Tuning a nanobody against a RelE/ParE family toxin

The target is a type II toxin-antitoxin system RelE/ParE family toxin from Methanosarcina.

Target sequence: MSFKVLIHPKVFEKVPVDRRDQIKDALQELKDPLPGGNKKEVKGSHKTVYRLRIGDFRILYEIDFERSEVLVFNIITAEQAHKKYNRFK

Starting nanobody, numbered sequentially along the chain: EVQLVESGGGLVQPGGSLRLSCAASGFIFSNSGDGWFRQAPGQEREFVAWIRGTDGTTYYSDSAKGRFTISRDNAKNTVYLQMNSLKPEDTGVYFCAKQIRPRGGNSVYASWGQGTQVTVSS

Here is the predicted structure of the unmutated complex.
């Protein structure tokens, strides 16, 4: 299964330079975006959102099955994910 | 807006089969895709299968491949999941979902059914 992974440049630019290779490798994993293991549904969102866990980062994405696309719309730390989604739930 | 109702769940022995149905009613976008997810108690909801509305391409989780078949009857607005060779780890509530991308939007949304219980137990 191979999905096209789309990420806005401003989202990737938030990643510290010394962590960007790690994130690039993780983005390759999203060509298979299905939940399981380090990929989970994020509860409490009004949209269906998934996250890929990689170290202290969470890559937030949506899956478009009709277009075979993954849209990465944010990359955040585990602490930021806890504050943002738990508080807004 | 679309309403989704699952049916066909039940209690079966290991090795048995079930056929789940998901009937869609209300406002239905043509060529919208459909799929199945499941959730066991205390577990995250996991993907099972998807069928694209536009061309009928199917996707399966690793646990479903070779055992489950998703299909669609467009005349009845109904999606099916044929589950064969069932195992206790297939136990859970099975939800159907329909994916919608609003015109002009960059995000996708899912409508979900209420779920149907599948229990695989000796």
């Amino acid at each position: 299964m191979s999905f096209k992974v789309l990420i806005h440049p401003k989202v990737f630019e938030k990643v510290p330079v010394d962590r960007r290779d790690q994130i690039k490798d993780a983005l390759q994993e999203l060509k298979d975006p299905l939940p399981g293991g380090n990929k989970k549904e994020v509860k409490g969102s009004h949209k269906t959102v998934y996250r890929l866990r990689i170290g202290d980062f969470r890559i937030l994405y949506e899956i478009d099955f009709e277009r075979s696309e993954v849209l990465v719309f944010n990359i955040i730390t585990a602490e930021q994910a806890h504050k943002k989604y738990n508080r807004f739930k | 807006e679309v309403q989704l109702v699952e049916s066909g769940g039940g209690l079966v022995q290991p090795g048995g089969s079930l056929r789940l149905s998901c009937a869609a009613s209300g406002f239905i976008f043509s060529n919208s895709g459909d799929g199945w997810f499941r959730q066991a108690p205390g577990q995250e909801r996991e993907f099972v299968a998807w069928i694209r509305g536009t061309d009928g391409t199917t996707y399966y989780s690793d646990s479903a491949k070779g055992r489950f078949t998703i299909s669609r009857d467009n005349a009845k607005n109904t999606v099916y999941l044929q589950m064969n060779s069932l195992k206790p780890e297939d136990t859970g509530v099975y939800f159907c979902a329909k994916q919608i991308r609003p015109r002009g939007g960059n995000s996708v949304y899912a409508s979900w059914g209420q779920g149907t219980q599948v229990t695989v137990s000796s």

All the structures and outcomes here are computed rather than measured, with each predicted complex scored at its interface.

Problem: What does G33A+A110M do, enlarging small binder residues in CDR1 and CDR3?

Solution: Predicted binding is about the same, so the starting design remains the running best. The binder's Gly33 makes a backbone hydrogen bond to the target's Glu66, whereas Ala33 only grazes Phe65 and Glu66. Met110 gets no more hold on the target's Thr48 than alanine does. A few contacts elsewhere also disappear, and the contacts do not explain why these losses cost so little.

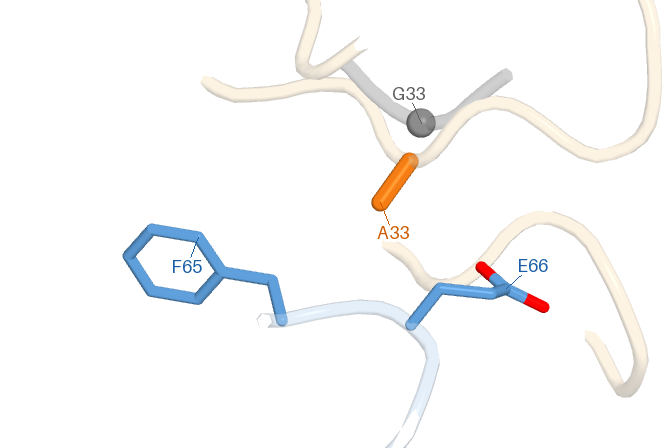
G33A beside the target's Phe65 and Glu66, with the old residue in gray, the new one in orange and target residues in blue. These views use one predicted model apiece and draw its polar contacts as dashes; the text counts only contacts that most of the models share.

Problem: How does S107D+V108Y fare, placing an acid and an aromatic ring side by side in CDR3?

Solution: This mutant is predicted to bind more weakly and is dropped. In the running best, the binder's Ser107 hydrogen-bonds to the target's Lys47 and Glu62, while Val108 bonds to Glu62 through its backbone and rests against Asp64. The mutant cannot be placed reliably. Aspartate may be repelled by those acids, or tyrosine may be too bulky.

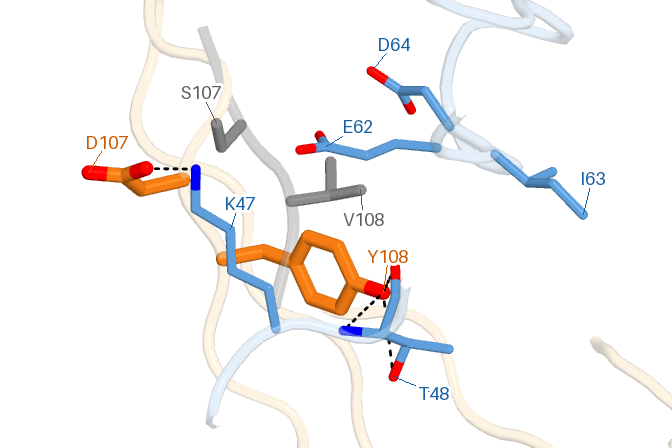
S107D+V108Y with the target's Lys47, Thr48, Glu62, Ile63 and Asp64.

Problem: Does it matter if T54S removes a methyl group from CDR2?

Solution: The score hardly moves, and threonine stays. Serine keeps the hydroxyl group, and with it the same backbone and side-chain hydrogen bonds to the target's Glu66. Other contacts shift, including a lost salt bridge between the binder's Glu44 and the target's Lys40, but the methyl group appears dispensable.

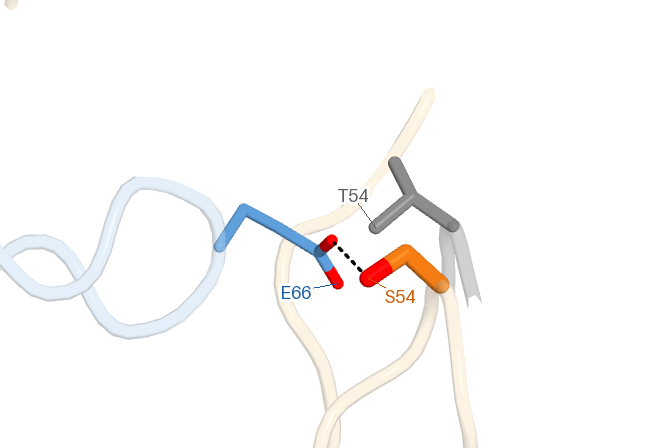
T54S next to the target's Glu66.

Problem: What happens when R101Q+S107N puts two neutral amides into CDR3?

Solution: The result is a predicted loss, and neither substitution is kept. The binder's Arg101 forms a salt bridge with the target's Asp64, though it also lies against the like-charged Arg67. Glutamine would remove both attraction and repulsion, while asparagine could disturb the bonds from Ser107 to the target's Lys47 and Glu62. With no dependable model of the mutant complex, either explanation remains possible.

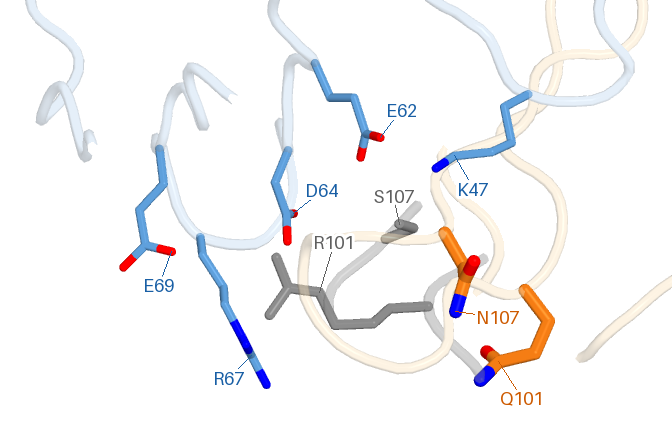
R101Q+S107N with the target's Lys47, Glu62, Asp64, Arg67 and Glu69.

Problem: What comes of R52K, which trades one positive residue for another in CDR2?

Solution: The mutant is predicted to bind more tightly and becomes the running best. The binder's Arg52 lies against the target's Phe65 and Glu66 and hydrogen-bonds to their backbone. Lys52 stays against Glu66 but bonds to Ser68 instead. Elsewhere, the binder's Arg101 gains contact with the target's Leu71, and its Glu44 lets go of the target's Lys40. The slimmer lysine may fit this loop more comfortably while keeping a positive charge near the glutamate.

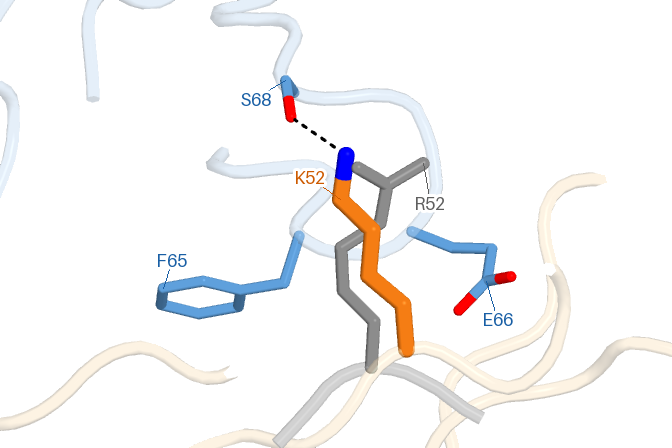
R52K beside the target's Phe65, Glu66 and Ser68.

Problem: How does CDR3 respond to V108M, a longer hydrophobic side chain?

Solution: It is inferior by the score, so valine stays. The binder's Val108 sits against the target's Asp64 with its backbone bonded to Glu62, and methionine leaves the binding arrangement uncertain. Valine is short, branched and inclined to an extended backbone, which may suit this target strand in a way that hydrophobicity alone cannot.

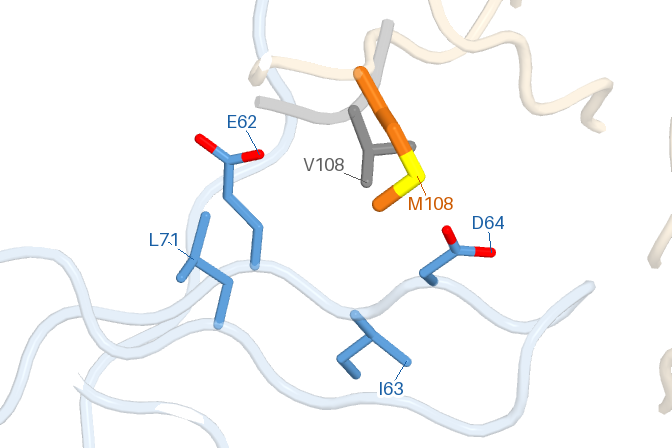
V108M with the target's Glu62, Ile63, Asp64 and Leu71.

Problem: What about W50M+V108R, which removes a ring from CDR2 and adds a charge to CDR3?

Solution: The predicted loss is large, and the pair is discarded. The binder's Trp50 offers a broad surface to the target's Phe65 that methionine probably cannot match. Arginine might seem suited to the target's Glu62 and Asp64, but it is much longer than valine. No convincing complex emerges, so the blame cannot be divided.

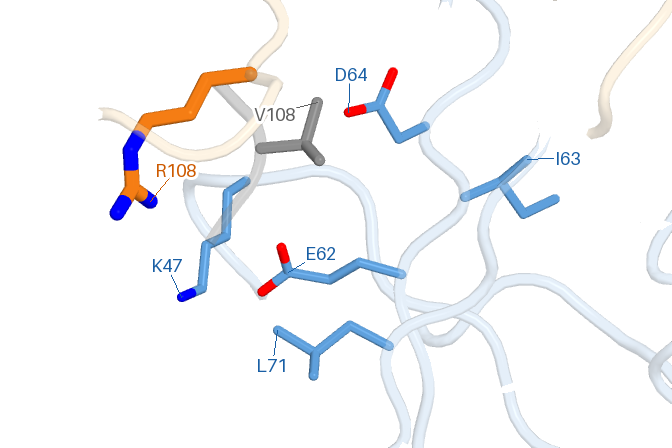
V108R with the target's Lys47, Glu62, Ile63, Asp64 and Leu71.

Problem: Does N106T, a swap between small polar residues in CDR3, change anything?

Solution: Predicted binding is essentially unchanged, and asparagine is retained. Both residues only skim the target's Glu62 and Leu71, so there seems to be little for either side chain to contribute.

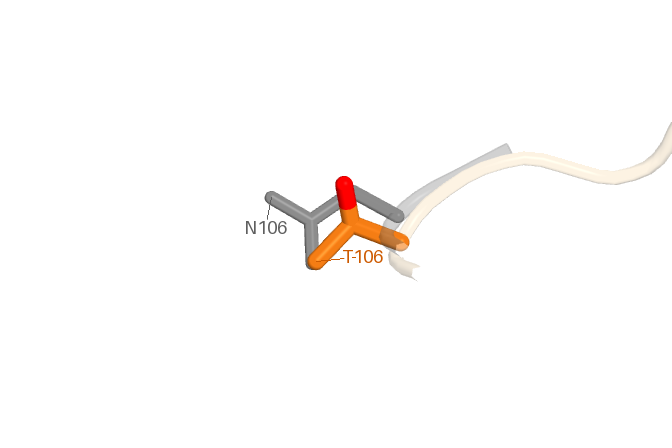
N106T, with no target residue close enough to be drawn.

Problem: What is the effect of Y109H+A110Y, at neighboring positions late in CDR3?

Solution: Together they are predicted to improve binding, and both join Lys52 in the running best. His109 brushes the target's Lys47, much as Tyr109 does. Ala110 has no consistent partner, but Tyr110 lies against the target's Phe65 and hydrogen-bonds to the backbone of Ile63 and Phe65. Meanwhile, the binder's Lys52 loses its bond to the target's Ser68, and its Tyr59 loses packing against the target's Phe3 and Phe65. The new tyrosine, offering both a ring and a hydroxyl, is the likelier source of the gain, though it is not tested alone.

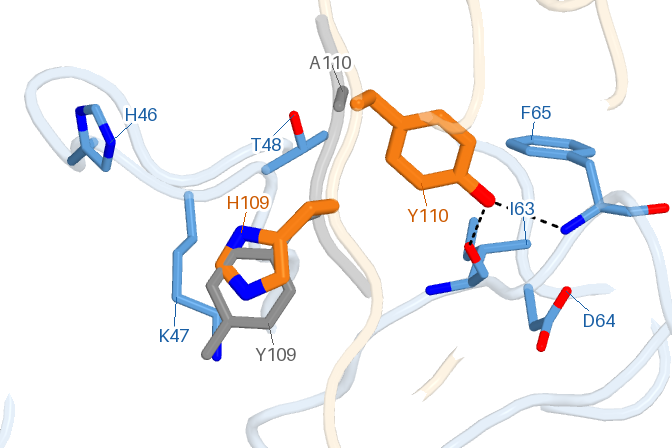
Y109H+A110Y with the target's His46, Lys47, Thr48, Ile63, Asp64 and Phe65.

Problem: What follows when Q99R+R101Y moves an arginine along CDR3 and leaves tyrosine in its place?

Solution: This is a predicted gain, and the pair is carried forward. Going into this mutant, the binder's Gln99 only grazes the target's Asp64 and Glu66, and Arg101 no longer holds a steady contact. Arg99 forms a salt bridge with Asp64 and lies along Glu66, which Tyr101 touches lightly. Hydrogen bonds also return from the binder's Lys52 and Thr54 to the target's Ser68 and Glu66, respectively. Position 99 may now be the better place from which to reach the acidic patch, although the two substitutions share the credit.

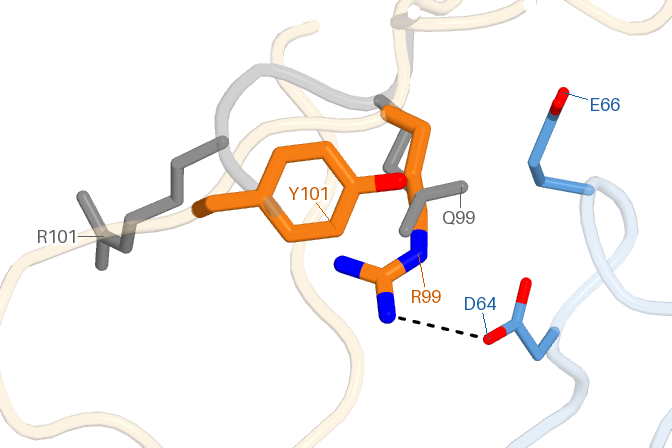
Q99R+R101Y beside the target's Asp64 and Glu66.

Problem: How does G53Y+N106F perform, adding aromatic rings to CDR2 and CDR3?

Solution: It is predicted to impair binding and is set aside. Tyr53 preserves the backbone hydrogen bond from Gly53 to the target's Glu66, and Phe106, like asparagine, scarcely reaches the target's Leu71. Neither ring earns a new contact, and the binder's Thr54 loses its side-chain bond to Glu66. Replacing glycine may strain this part of CDR2.

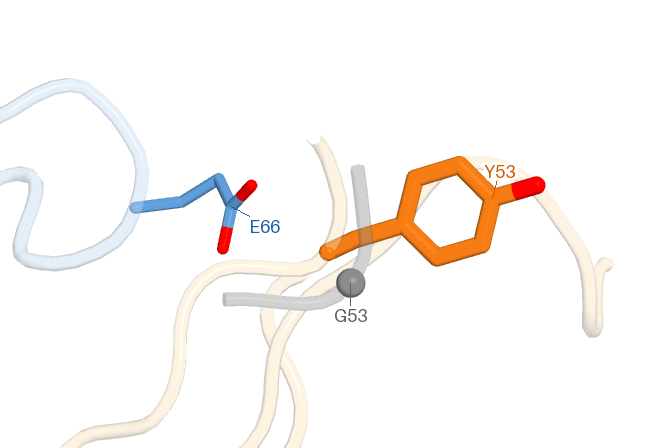
G53Y next to the target's Glu66.

Problem: What does reversing a CDR2 charge with K52E do?

Solution: The mutant is predicted to bind far more weakly, so lysine stays. The binder's Lys52 rests against the target's Glu66 and hydrogen-bonds to Ser68. With glutamate there, the nanobody has no reliable placement. Repulsion from Glu66 is the natural inference, since both positive residues at this position are able to sit against it.

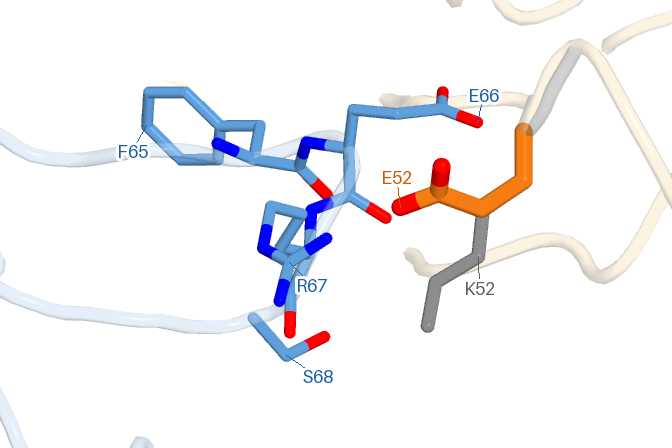
K52E laid onto the earlier design's pose, with the target's Phe65, Glu66, Arg67 and Ser68.

Problem: What happens when G33K brings a long positive side chain into CDR1?

Solution: It is far inferior by the score and is not adopted. The backbone bond from the binder's Gly33 to the target's Glu66 disappears, and the nanobody docks differently, with Lys33 forming a salt bridge to the target's Asp32. Given that alanine is tolerated in the earlier double mutant, the original site may have room for a methyl group but not a lysine. A new salt bridge need not make up for a displaced interface.

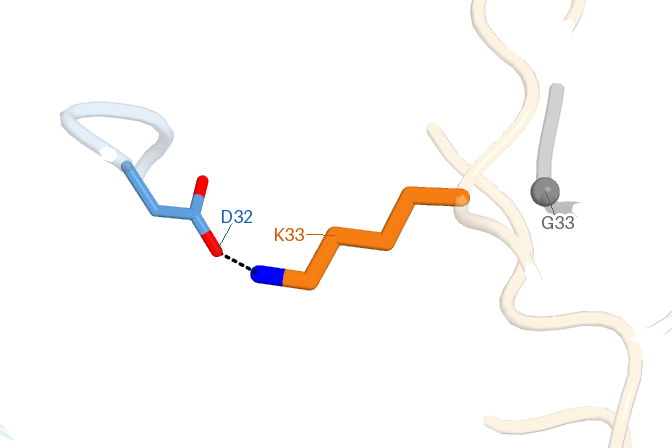
G33K with the target's Asp32, showing the old binder laid onto the new pose.

Problem: Does making CDR3 more polar with I100T have an effect?

Solution: The mutant scores about level with the running best, which keeps isoleucine. Neither residue makes a lasting contact with the target, which probably explains the indifference even right beside the binder's Arg99.

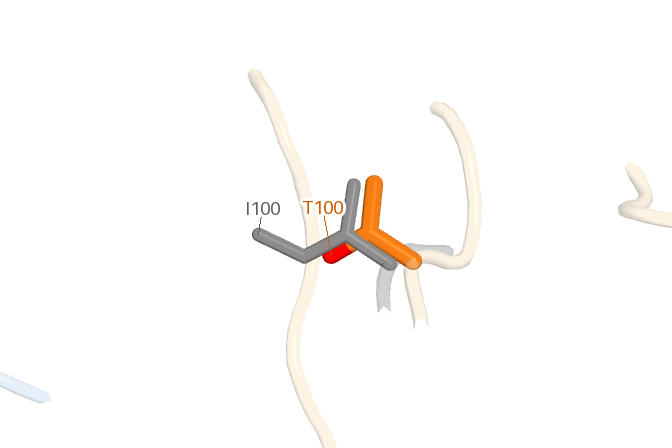
I100T, with no target residue near enough to appear.

Problem: What results from S107G, which removes a CDR3 side chain altogether?

Solution: The mutant is superior by the score and becomes the running best. Ser107 hydrogen-bonds to the target's Lys47, whereas Gly107 only brushes Lys47, Glu62 and Leu71. Its binder neighbors pick up contacts, however: the Asn106 backbone now bonds to Lys47, and Val108 settles against the target's Ile63. Glycine's small size and flexibility may let the loop lie closer, which would also fit the predicted losses for the pairs containing Asp107 or Asn107.

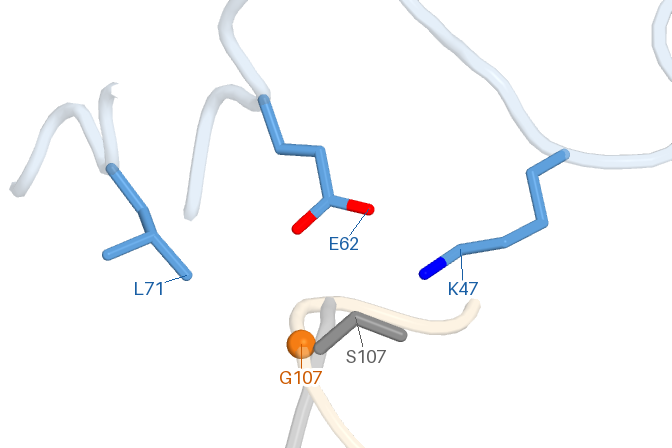
S107G with the target's Lys47, Glu62 and Leu71.

Problem: How does T54S in CDR2 behave against this newer background?

Solution: Once again there is no appreciable predicted change, and threonine remains. Here Thr54 bonds to the target's Glu66 only through its backbone, and serine adds a side-chain hydrogen bond. That bond comes and goes between designs and may be worth little, perhaps because water can satisfy the same groups.

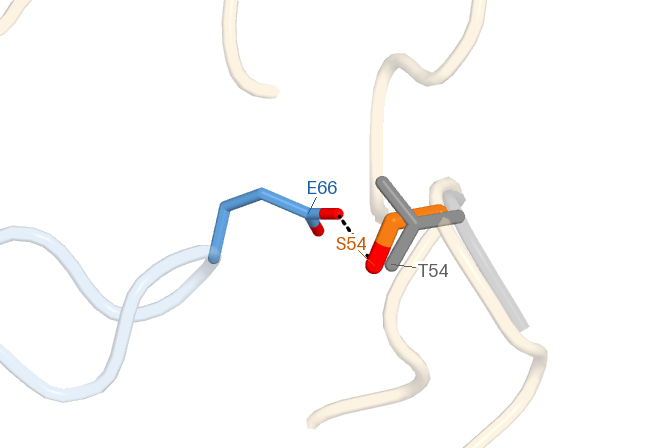
T54S beside the target's Glu66.

Problem: What does G53H+P102I do, replacing a CDR2 glycine and a CDR3 proline?

Solution: Binding is predicted to weaken, so both originals stay. His53 keeps the backbone bond to the target's Glu66, and neither residue at binder position 102 engages the target steadily. The contacts do not explain the loss. Glycine and proline both strongly influence backbone geometry, so altered loop shape is one possibility.

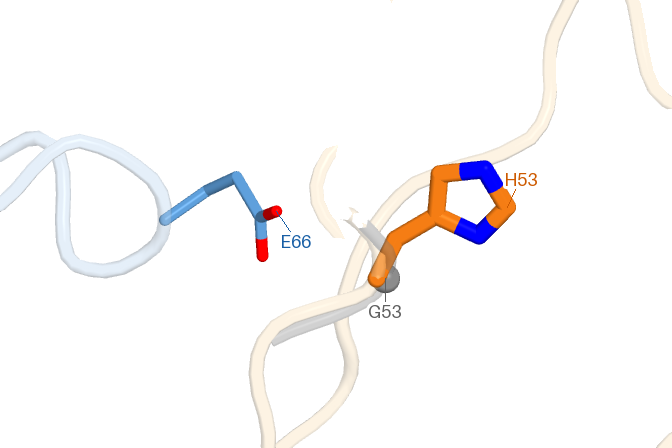
G53H next to the target's Glu66.

Problem: What if K52R+R99Q restores the starting residues at these CDR2 and CDR3 positions?

Solution: A large predicted loss follows, and the running best stands. Arg52 recovers its bonds to the backbone of the target's Phe65 and Glu66, but Gln99 cannot keep the salt bridge to Asp64. The binder's Phe37, Glu44 and Trp50 lose contacts with the target's Phe65, Glu41 and Glu66, respectively. New packing by the binder's Phe47 and Tyr110 evidently does not compensate. Both reversions may contribute, in keeping with the earlier gains.

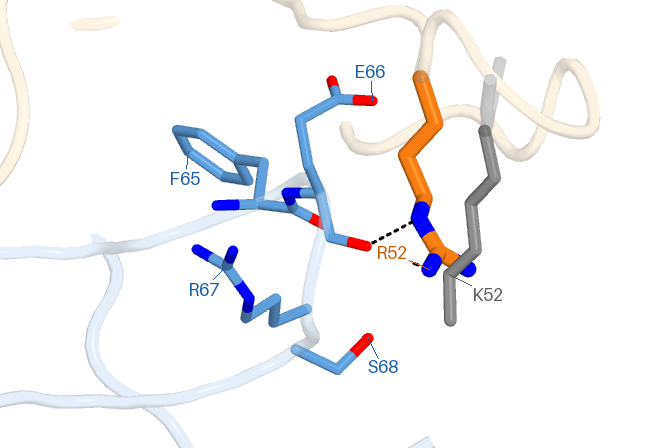
K52R with the target's Phe65, Glu66, Arg67 and Ser68.

The overall best design carries R52K+Q99R+R101Y+S107G+Y109H+A110Y. It is far superior to the starting nanobody by the score, and its interface is predicted with confidence.

Final sequence: EVQLVESGGGLVQPGGSLRLSCAASGFIFSNSGDGWFRQAPGQEREFVAWIKGTDGTTYYSDSAKGRFTISRDNAKNTVYLQMNSLKPEDTGVYFCAKRIYPRGGNGVHYSWGQGTQVTVSS

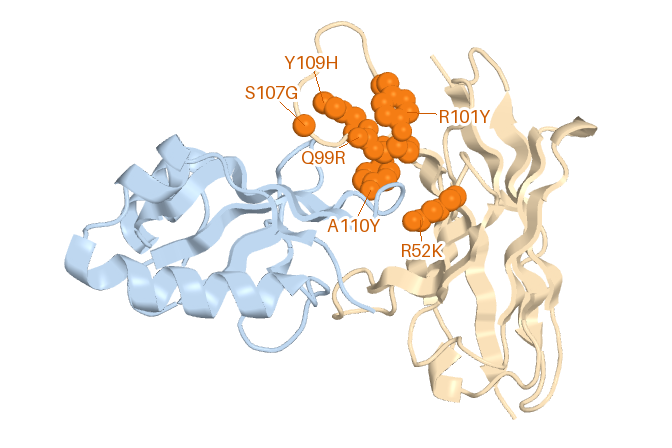
The whole final complex, with the target in pale blue, the binder in pale orange and the side chains that differ from the start as orange spheres.

The predictions favor a binder built around the target's stretch from Glu62 to Ser68. The target's Phe65 is surrounded by aromatic binder residues: Phe37, Phe47, Trp50, Tyr59 and Tyr110, the last two also hydrogen-bonding to the target's backbone. The acidic Asp64 and Glu66 suit well-placed positive charges, with arginine at binder position 99 and lysine in preference to arginine at 52. Glu66 also takes backbone hydrogen bonds from the binder's Gly33, Gly53 and Thr54, where serine serves about as well as threonine. In the framework, Arg45 adds a salt bridge to the target's Glu41.

Where the binder's backbone approaches the target, the predictions favor compact residues: glycine at 33, 53 and 107, and valine at 108. They argue against an acid at 52, lysine at 33 and longer side chains at 108. On the less direct evidence of paired substitutions, they also discourage rings at 53, replacing Trp50 and leaving the target's Asp64 without a positive partner.